Scientist: How does a nanobody grip a surface that is largely loop, with charged side chains and exposed backbone surrounding a few hydrophobic residues? That is the problem at this site on GalS, an HTH-type transcriptional regulator from Ruminococcus gnavus.

The target sequence is: MLIPIPVVLLDAYFETVPCNCVLINNVQGAYLAARHLIRSCKTQPGYLRSSYQISNFAERSSGFYKAIRASGMSSSRSIVHSLTPSMEGAYADMLEIIKNEEELASCYFADNDLIAVGAIKALKENGYRIPQDIGIVGFDNLPLGSVIEPALTTIHVPKQYMGEAAAQKLIDLLHTPGQPPTKTEVSTMLVKRGTV

The starting nanobody is: QVQLQESGGGLVQAGGSLRLSCTYSGQTSRIIRMGWFRQAPGKERETVATISIRLGSTQYADAVKGRFTISRDNAKDTVYLEMNSLKPEDTAVYYCASRSLRTPLGEYSNWGQGTQVTVSS

The predicted pose of the binder on its target:
Amino acid sequence: MLIPIPVVLLDAYFETVPCNCVLINNVQGAYLAARHLIRSCKTQPGYLRSSYQISNFAERSSGFYKAIRASGMSSSRSIVHSLTPSMEGAYADMLEIIKNEEELASCYFADNDLIAVGAIKALKENGYRIPQDIGIVGFDNLPLGSVIEPALTTIHVPKQYMGEAAAQKLIDLLHTPGQPPTKTEVSTMLVKRGTV
Amino acid sequence: QVQLQESGGGLVQAGGSLRLSCTYSGQTSRIIRMGWFRQAPGKERETVATISIRLGSTQYADAVKGRFTISRDNAKDTVYLEMNSLKPEDTAVYYCASRSLRTPLGEYSNWGQGTQVTVSS
Repeated sequence: MLIPIPVVLLDAYFETVPCNCVLINNVQGAYLAARHLIRSCKTQPGYLRSSYQISNFAERSSGFYKAIRASGMSSSRSIVHSLTPSMEGAYADMLEIIKNEEELASCYFADNDLIAVGAIKALKENGYRIPQDIGIVGFDNLPLGSVIEPALTTIHVPKQYMGEAAAQKLIDLLHTPGQPPTKTEVSTMLVKRGTV
Repeated sequence: QVQLQESGGGLVQAGGSLRLSCTYSGQTSRIIRMGWFRQAPGKERETVATISIRLGSTQYADAVKGRFTISRDNAKDTVYLEMNSLKPEDTAVYYCASRSLRTPLGEYSNWGQGTQVTVSS
């Protein structure tokens, strides 16, 4: 007879199967970012979305558009660009957008910091000032964001706390087997720097 | 907002030359493309020439290719239209326009007041 071993997923979950997991509150984080852009830029923000489809980015999209609708704006009027979620890929994709003279927003939420930094590099090389011409908010609070100029306004993800919460949940499951599976969503916070 | 001021219009004999200038000010770092447009009496306004402020690429209407040259001087925030071999058909009010952030491709968001060009036979 095999003894079941409890499992807690960190920053992942199965959409159709019950599982214990500790996740980022992506909706809350993207909502904060978009609301900050709306208040700071006084225009409808655009969206630099990831070209890859994963649950984290889908939830960030939901949070972004929730802020747009809460401000009385139409979701269909946001300028949206799909960018590769890597620094080099987002840079190349934004250069193509600029080359083709596609419509640009005056501020953007980016699905993560890598997209944000890549886009910023392309925009600055082409004479746009950040944040004076185009404001940008990222997501993750990666170290790279603190070393670019201006430093990246972003959403902080408390990764160490998430690890601790997952470990504690695993301990709880060992002591009390048979609990129904739960999703724990850890809140994020806005980190104001210089890109907005 | 971007403010545009045209100058250099006037009366000229057919075959002659004129240079139009458009000085832009305000939020100029947001400008993507500048253009010259013209409107003759009773006709719709038409594109004459456009230039990318960022890239330097140009576009011309067929009727002016080889005779007109659009150029930019980013140090002076000025765009020029050199008009050579002028014809009576070139008679129109010439407008400068700018395309900035949040403006769809092919649309222009700010316009000057226009300068009259009259080409006599």

Colleague: Any polar group buried there needs a partner to replace the water it loses. The structures and binding changes we discuss are all computed, not measured. Numbering runs sequentially along each chain, with no antibody scheme, and each variant is compared with the incumbent, the best design so far.

Scientist: Take I32→V in the binder's CDR1. The isoleucine rests against target E101.

Colleague: The variant ranks far lower, and no reliable pose emerges. Valine is only a methylene smaller, so the starting fit may depend on filling that space closely.

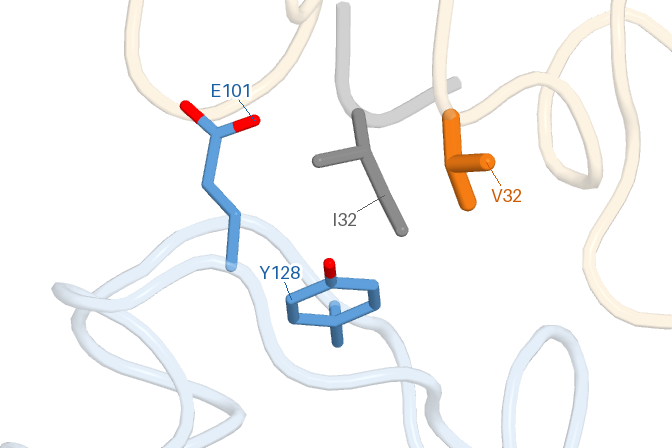
I32→V beside target E101 and Y128, with the old side chain gray, the new one orange and target residues blue. Here and below, any dashes link polar atoms that lie close in one sampled model; the text counts only contacts that most of the models share.

Scientist: What about R102→N in CDR3? The arginine lies against target T43, A105 and S106, and pairs backbone to backbone with target L104.

Colleague: Predicted binding is much weaker, again without a trustworthy pose. The shorter side chain may give up packing that this design relies on.

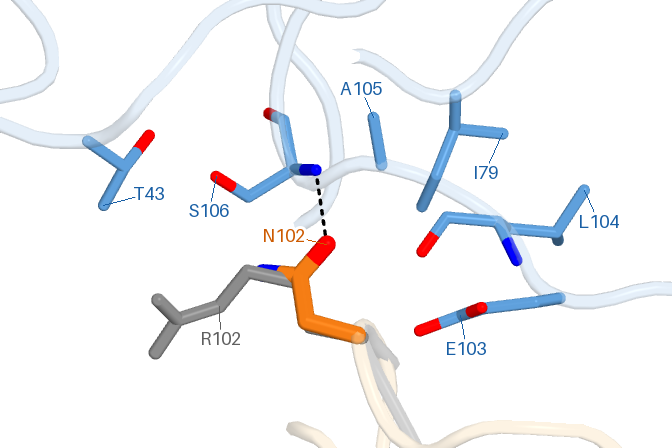
R102→N with target T43, L104, A105 and S106.

Scientist: And R102→N + L105→K? That also replaces the CDR3 leucine that touches target E101.

Colleague: Predicted binding is greatly improved, and this becomes the incumbent. N102 keeps the backbone pairing with target L104, touches A105, and hydrogen-bonds to both the side chain and backbone of S106. Binder K105 bonds to the backbone of target N100, while binder R54 trades a bond to target G127's backbone for one to Y128.

The lysine mutation rescues the asparagine, perhaps because leucine is a poor neighbor for the target's acidic loop. Without a variant carrying lysine alone, we can't say how much the asparagine adds.

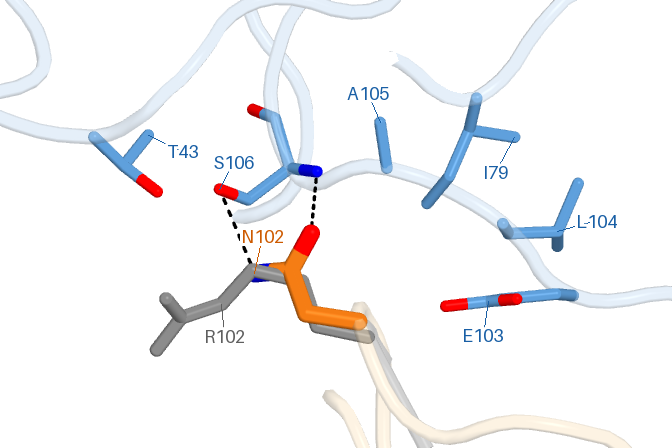
R102→N with target T43, L104, A105 and S106.

Scientist: How does S29→E fare? This CDR1 serine hydrogen-bonds to target R129 and D133.

Colleague: It ranks far below the incumbent, with no dependable pose. A small hydroxyl can both donate and accept hydrogen bonds. Glutamate might suit R129, but it probably crowds the spot and repels D133.

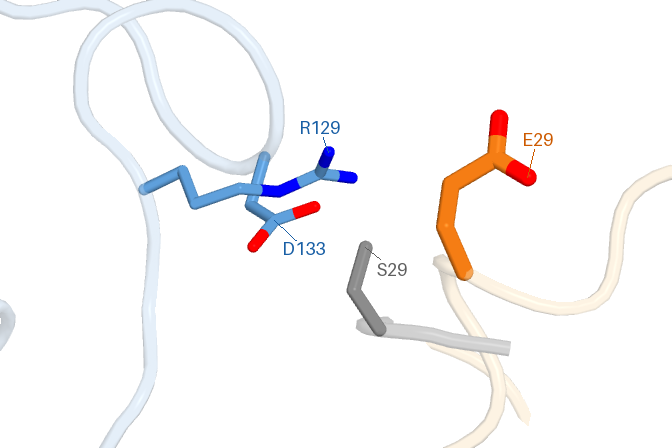
S29→E with target R129 and D133.

Scientist: Next door is R30→L. The arginine bonds to the backbone of target Q132 and lies against D133.

Colleague: Predicted binding is sharply reduced. Leucine only grazes D133, and binder N102 loses its bond to the backbone of target S106. A hydrocarbon side chain seems a poor substitute for a long, positive donor beside an aspartate.

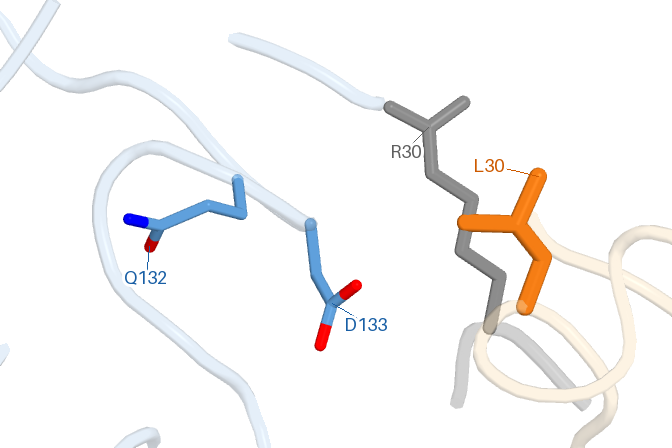
R30→L with target Q132 and D133.

Scientist: In CDR2, L55 sits against target K99. What does L55→F do?

Colleague: Predicted binding is stronger, so F55 is carried forward. The ring touches both I98 and K99 on a target helix. It likely covers more nonpolar surface, including the hydrocarbon stretch of the lysine.

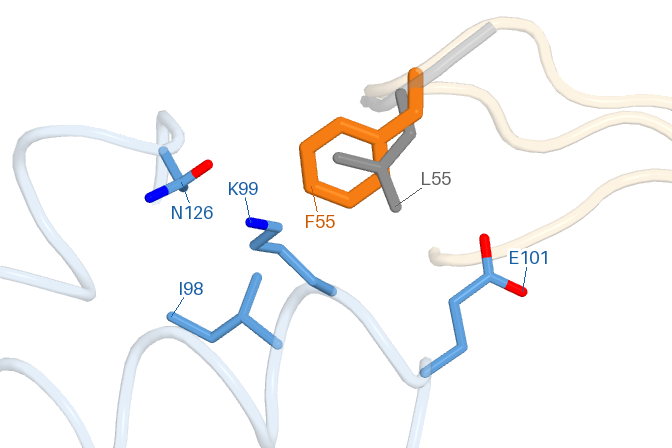
L55→F with target I98, K99, E101 and N126.

Scientist: Consider R54→L + R99→Q. In CDR2, R54 now bonds to the backbone of target N126, and both packs against and bonds to Y128. In CDR3, R99 bonds to the backbone of target E101.

Colleague: The pair ranks much lower, and its placement is uncertain. Removing two positive hydrogen-bond donors near an acidic surface is a plausible cause, but their effects can't be separated.

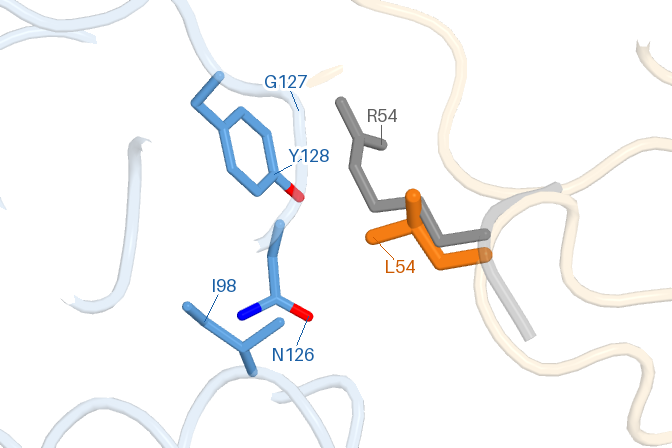
R54→L with target N126, G127 and Y128.

Scientist: What does I32→V do in the present incumbent, where the isoleucine still contacts target E101?

Colleague: Predicted binding is weaker, though less drastically than before. Valine still reaches E101. Binder R30 gains bonds to target S106 and the backbone of D133, while binder L101 loses contact with S106. The improved interface may better tolerate a smaller residue, yet isoleucine is still favored.

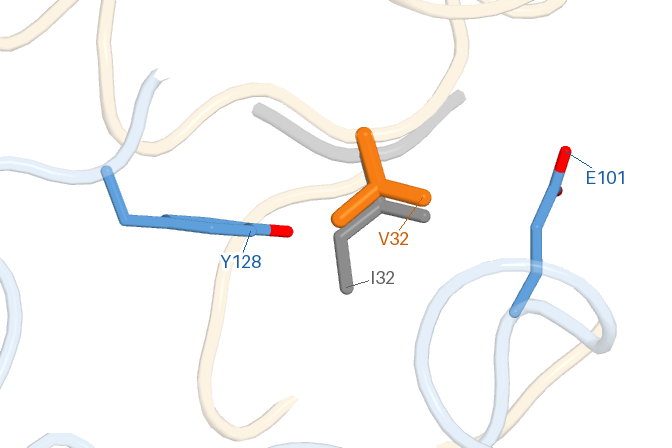
I32→V with target E101 and Y128.

Scientist: Suppose we take N102→L. The asparagine bonds to target L104 and S106 and touches A105.

Colleague: That ranks far lower, and the pose shifts. Leucine settles against target Y128 and I134 instead. Binder S29 loses its bonds to target R129 and D133, binder S52 loses its bond to E101, and binder R30 ends up near the like-charged target R129. The side-chain amide probably helps hold the loop in register, which leucine cannot do despite its similar size.

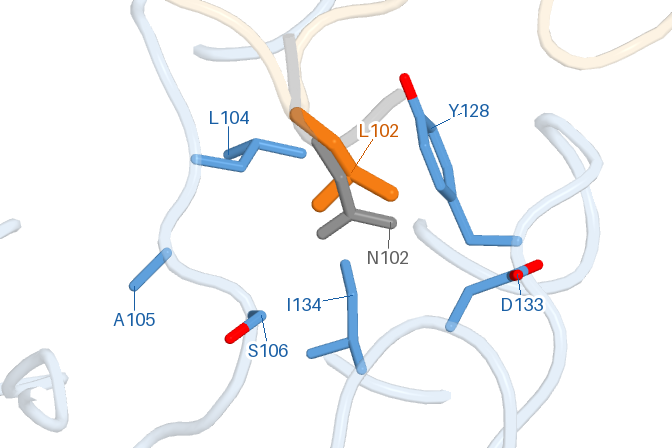
N102→L with target L104, S106, Y128 and I134, the old binder laid onto the new pose.

Scientist: And F55→Y + S57→Y in CDR2? F55 covers target I98 and K99, while S57 has no persistent contact.

Colleague: Predicted binding is reduced. Y55 keeps the packing and adds a hydrogen bond to target N126, while Y57 just brushes K99 and E101. The contacts don't explain the loss, and either tyrosine could be responsible. An extra hydrogen bond doesn't guarantee a better design.

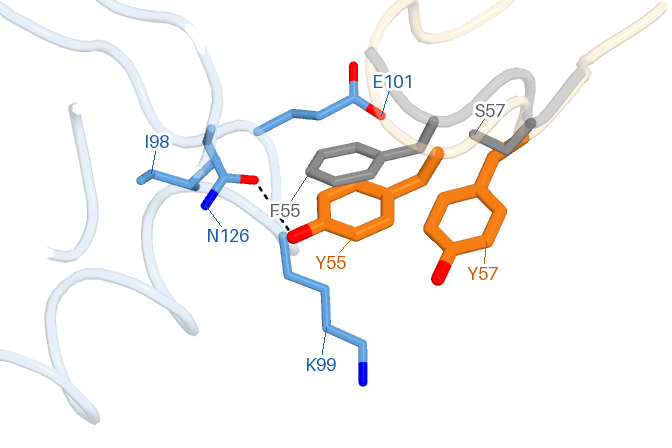
F55→Y + S57→Y with target I98, K99, E101 and N126.

Scientist: What about R54→S + R99→I? Binder R54 engages target N126 and Y128, and binder R99 the backbone of E101.

Colleague: Predicted binding is far weaker, with no convincing pose. Two chemically different replacement pairs now give the same result, suggesting that at least one arginine matters for its reach or charge.

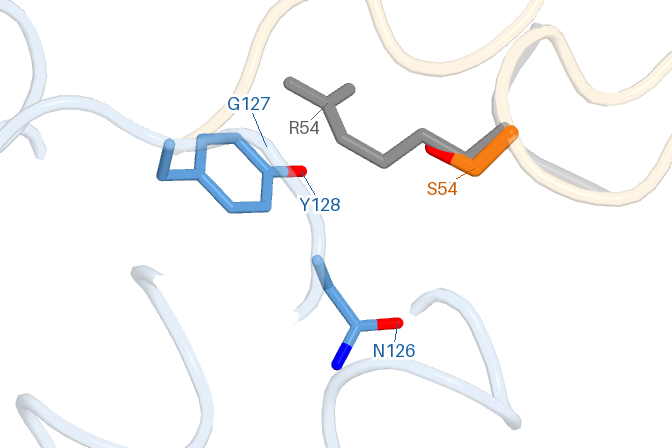
R54→S with target N126, G127 and Y128, the variant laid onto the earlier design's pose.

Scientist: Take S57→K + K105→P. The serine has no lasting contact, and the lysine bonds to the backbone of target N100.

Colleague: Predicted binding is essentially unchanged, and the incumbent stays. K57 skims target K99, and P105 only lightly meets E101, E102 and E103. So the bond to N100 looks dispensable here. The earlier rescue may owe something to removing leucine, or K57 may compensate by preserving the net charge.

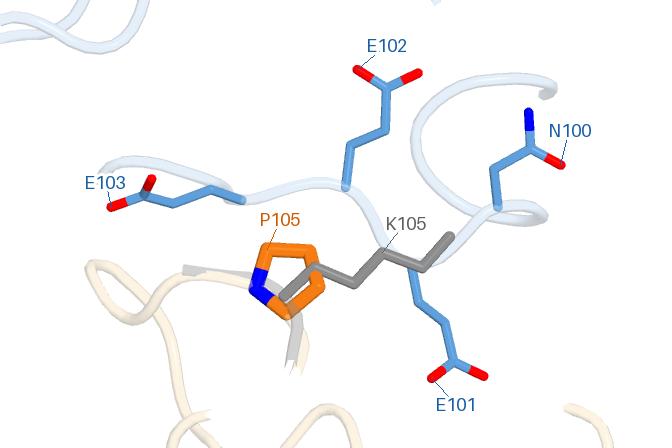
K105→P with target N100, E101, E102 and E103.

Scientist: How about R30→N? In this incumbent, the arginine bonds to target Q132's backbone, and packs against D133 with a salt bridge.

Colleague: It ranks much lower. Asparagine hardly reaches D133. Since leucine also fares badly, the position seems to need arginine's length, charge or both, and polarity alone is insufficient.

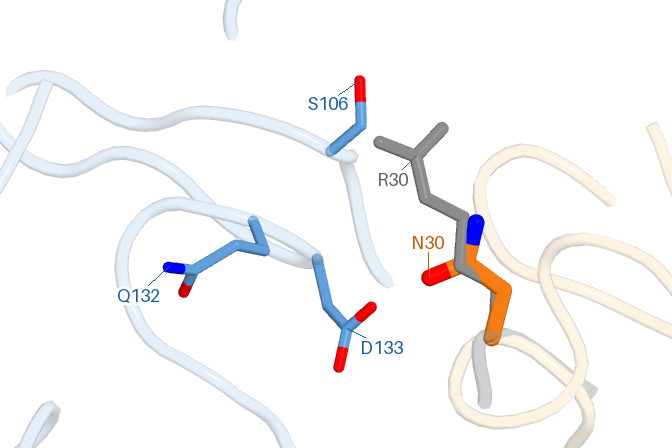
R30→N with target S106, Q132 and D133.

Scientist: Then S100→G, at a CDR3 position with no steady target contact?

Colleague: Predicted binding is improved, making this the incumbent. Glycine makes no steady contact either, so the contacts offer no explanation. Its backbone freedom might let neighboring residues sit more comfortably.

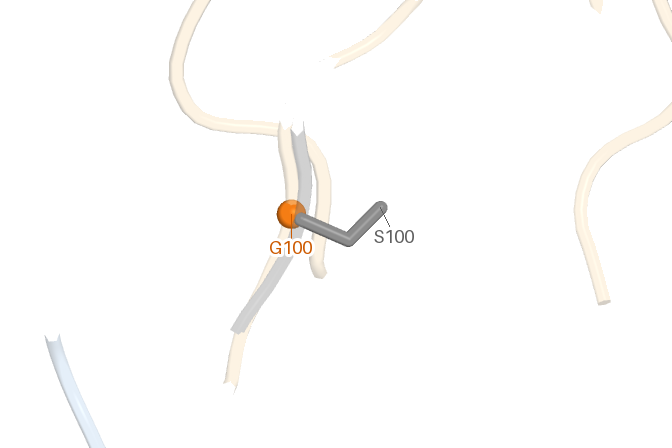
S100→G, with no target residue close enough to be drawn.

Scientist: What happens with L101→I + N102→H? Binder L101 nestles among target L104, S106, Y128 and I134, while N102 holds L104, A105 and S106.

Colleague: Predicted binding is much reduced. I101 still touches Y128 and I134 but now pairs with L104's backbone. H102 bonds to the backbones of L104, A105 and D133 and rests on S106. Meanwhile binder S29 loses both its bonds, and binder R30 its packing on D133. The reshaped CDR3 appears to gain contacts at CDR1's expense, though neither mutation can be singled out.

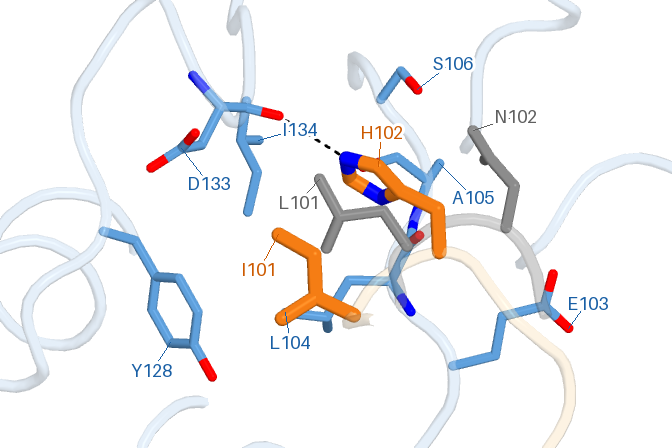
L101→I + N102→H with target L104, A105, S106, Y128, D133 and I134.

Scientist: And I32→L + F55→L? Binder I32 contacts target E101, and F55 contacts I98 and K99.

Colleague: This variant ranks far lower. L32 leaves E101 and makes only glancing contact with target E102, L104 and Y128. L55 touches K99 and E101 but misses I98, and binder S52 loses its bond to E101. Losing the ring probably hurts, and the altered branching at 32 may add to that.

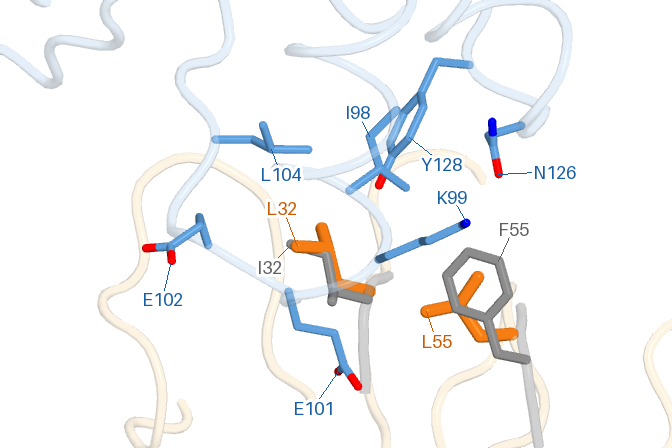
I32→L + F55→L with target I98, K99, E101, L104 and Y128.

Scientist: What of F55→L + T103→S? The ring spans target I98 and K99, and the CDR3 threonine scarcely meets target E103.

Colleague: Predicted binding is weaker. L55 contacts only K99, S103 stays marginal, and binder L101 picks up contact with target D133. Losing I98 is the likelier cause, given the earlier gain from L55→F alone, although the serine may contribute.

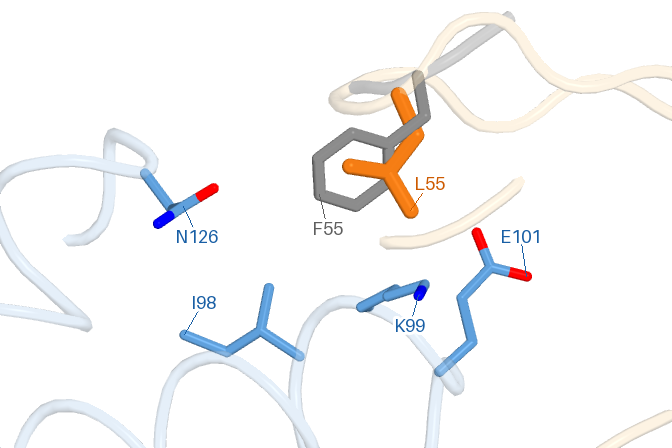
F55→L with target I98, K99, E101 and N126.

Scientist: Which design comes out best overall?

Colleague: The one carrying L55→F + S100→G + R102→N + L105→K. It ranks far above the start, and its predicted interface is confident.

Its sequence is: QVQLQESGGGLVQAGGSLRLSCTYSGQTSRIIRMGWFRQAPGKERETVATISIRFGSTQYADAVKGRFTISRDNAKDTVYLEMNSLKPEDTAVYYCASRGLNTPKGEYSNWGQGTQVTVSS

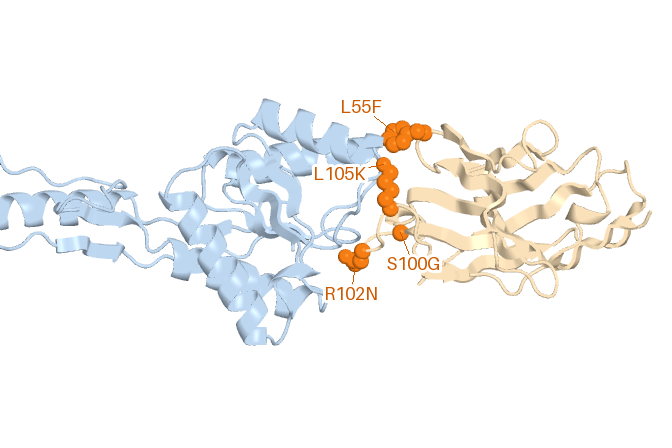
The whole final complex, with the target pale blue, the binder pale orange and side chains that differ from the start as orange spheres.

Scientist: So what does this target want from a binder?

Colleague: The predictions favor polar partners for its loops and closely fitted hydrophobic side chains between them. Target E101 is a hub, meeting binder R33 through a salt bridge, S52 and R99 through hydrogen bonds, and I32 through packing. Target R129 and D133 suit a small hydroxyl at binder position 29, with a long, positive residue at 30. Binder R54 engages target N126 and Y128, and F55 covers I98 and K99.

In CDR3, they favor glycine at 100, leucine at 101 against target L104, Y128 and I134, and asparagine at 102 bonding to S106. That asparagine works with lysine at 105, or with proline there alongside K57, but fares badly with the original leucine. R33, S52 and L101 are never mutated alone, so their roles rest mainly on modelled contacts.

The predictions argue against an acid at 29, shorter neutral residues at 30, valine at 32, leucine at 102, and removing the arginines at 54 and 99 together. They also disfavor new contacts that come at the cost of the hydrogen bonds already holding the pose.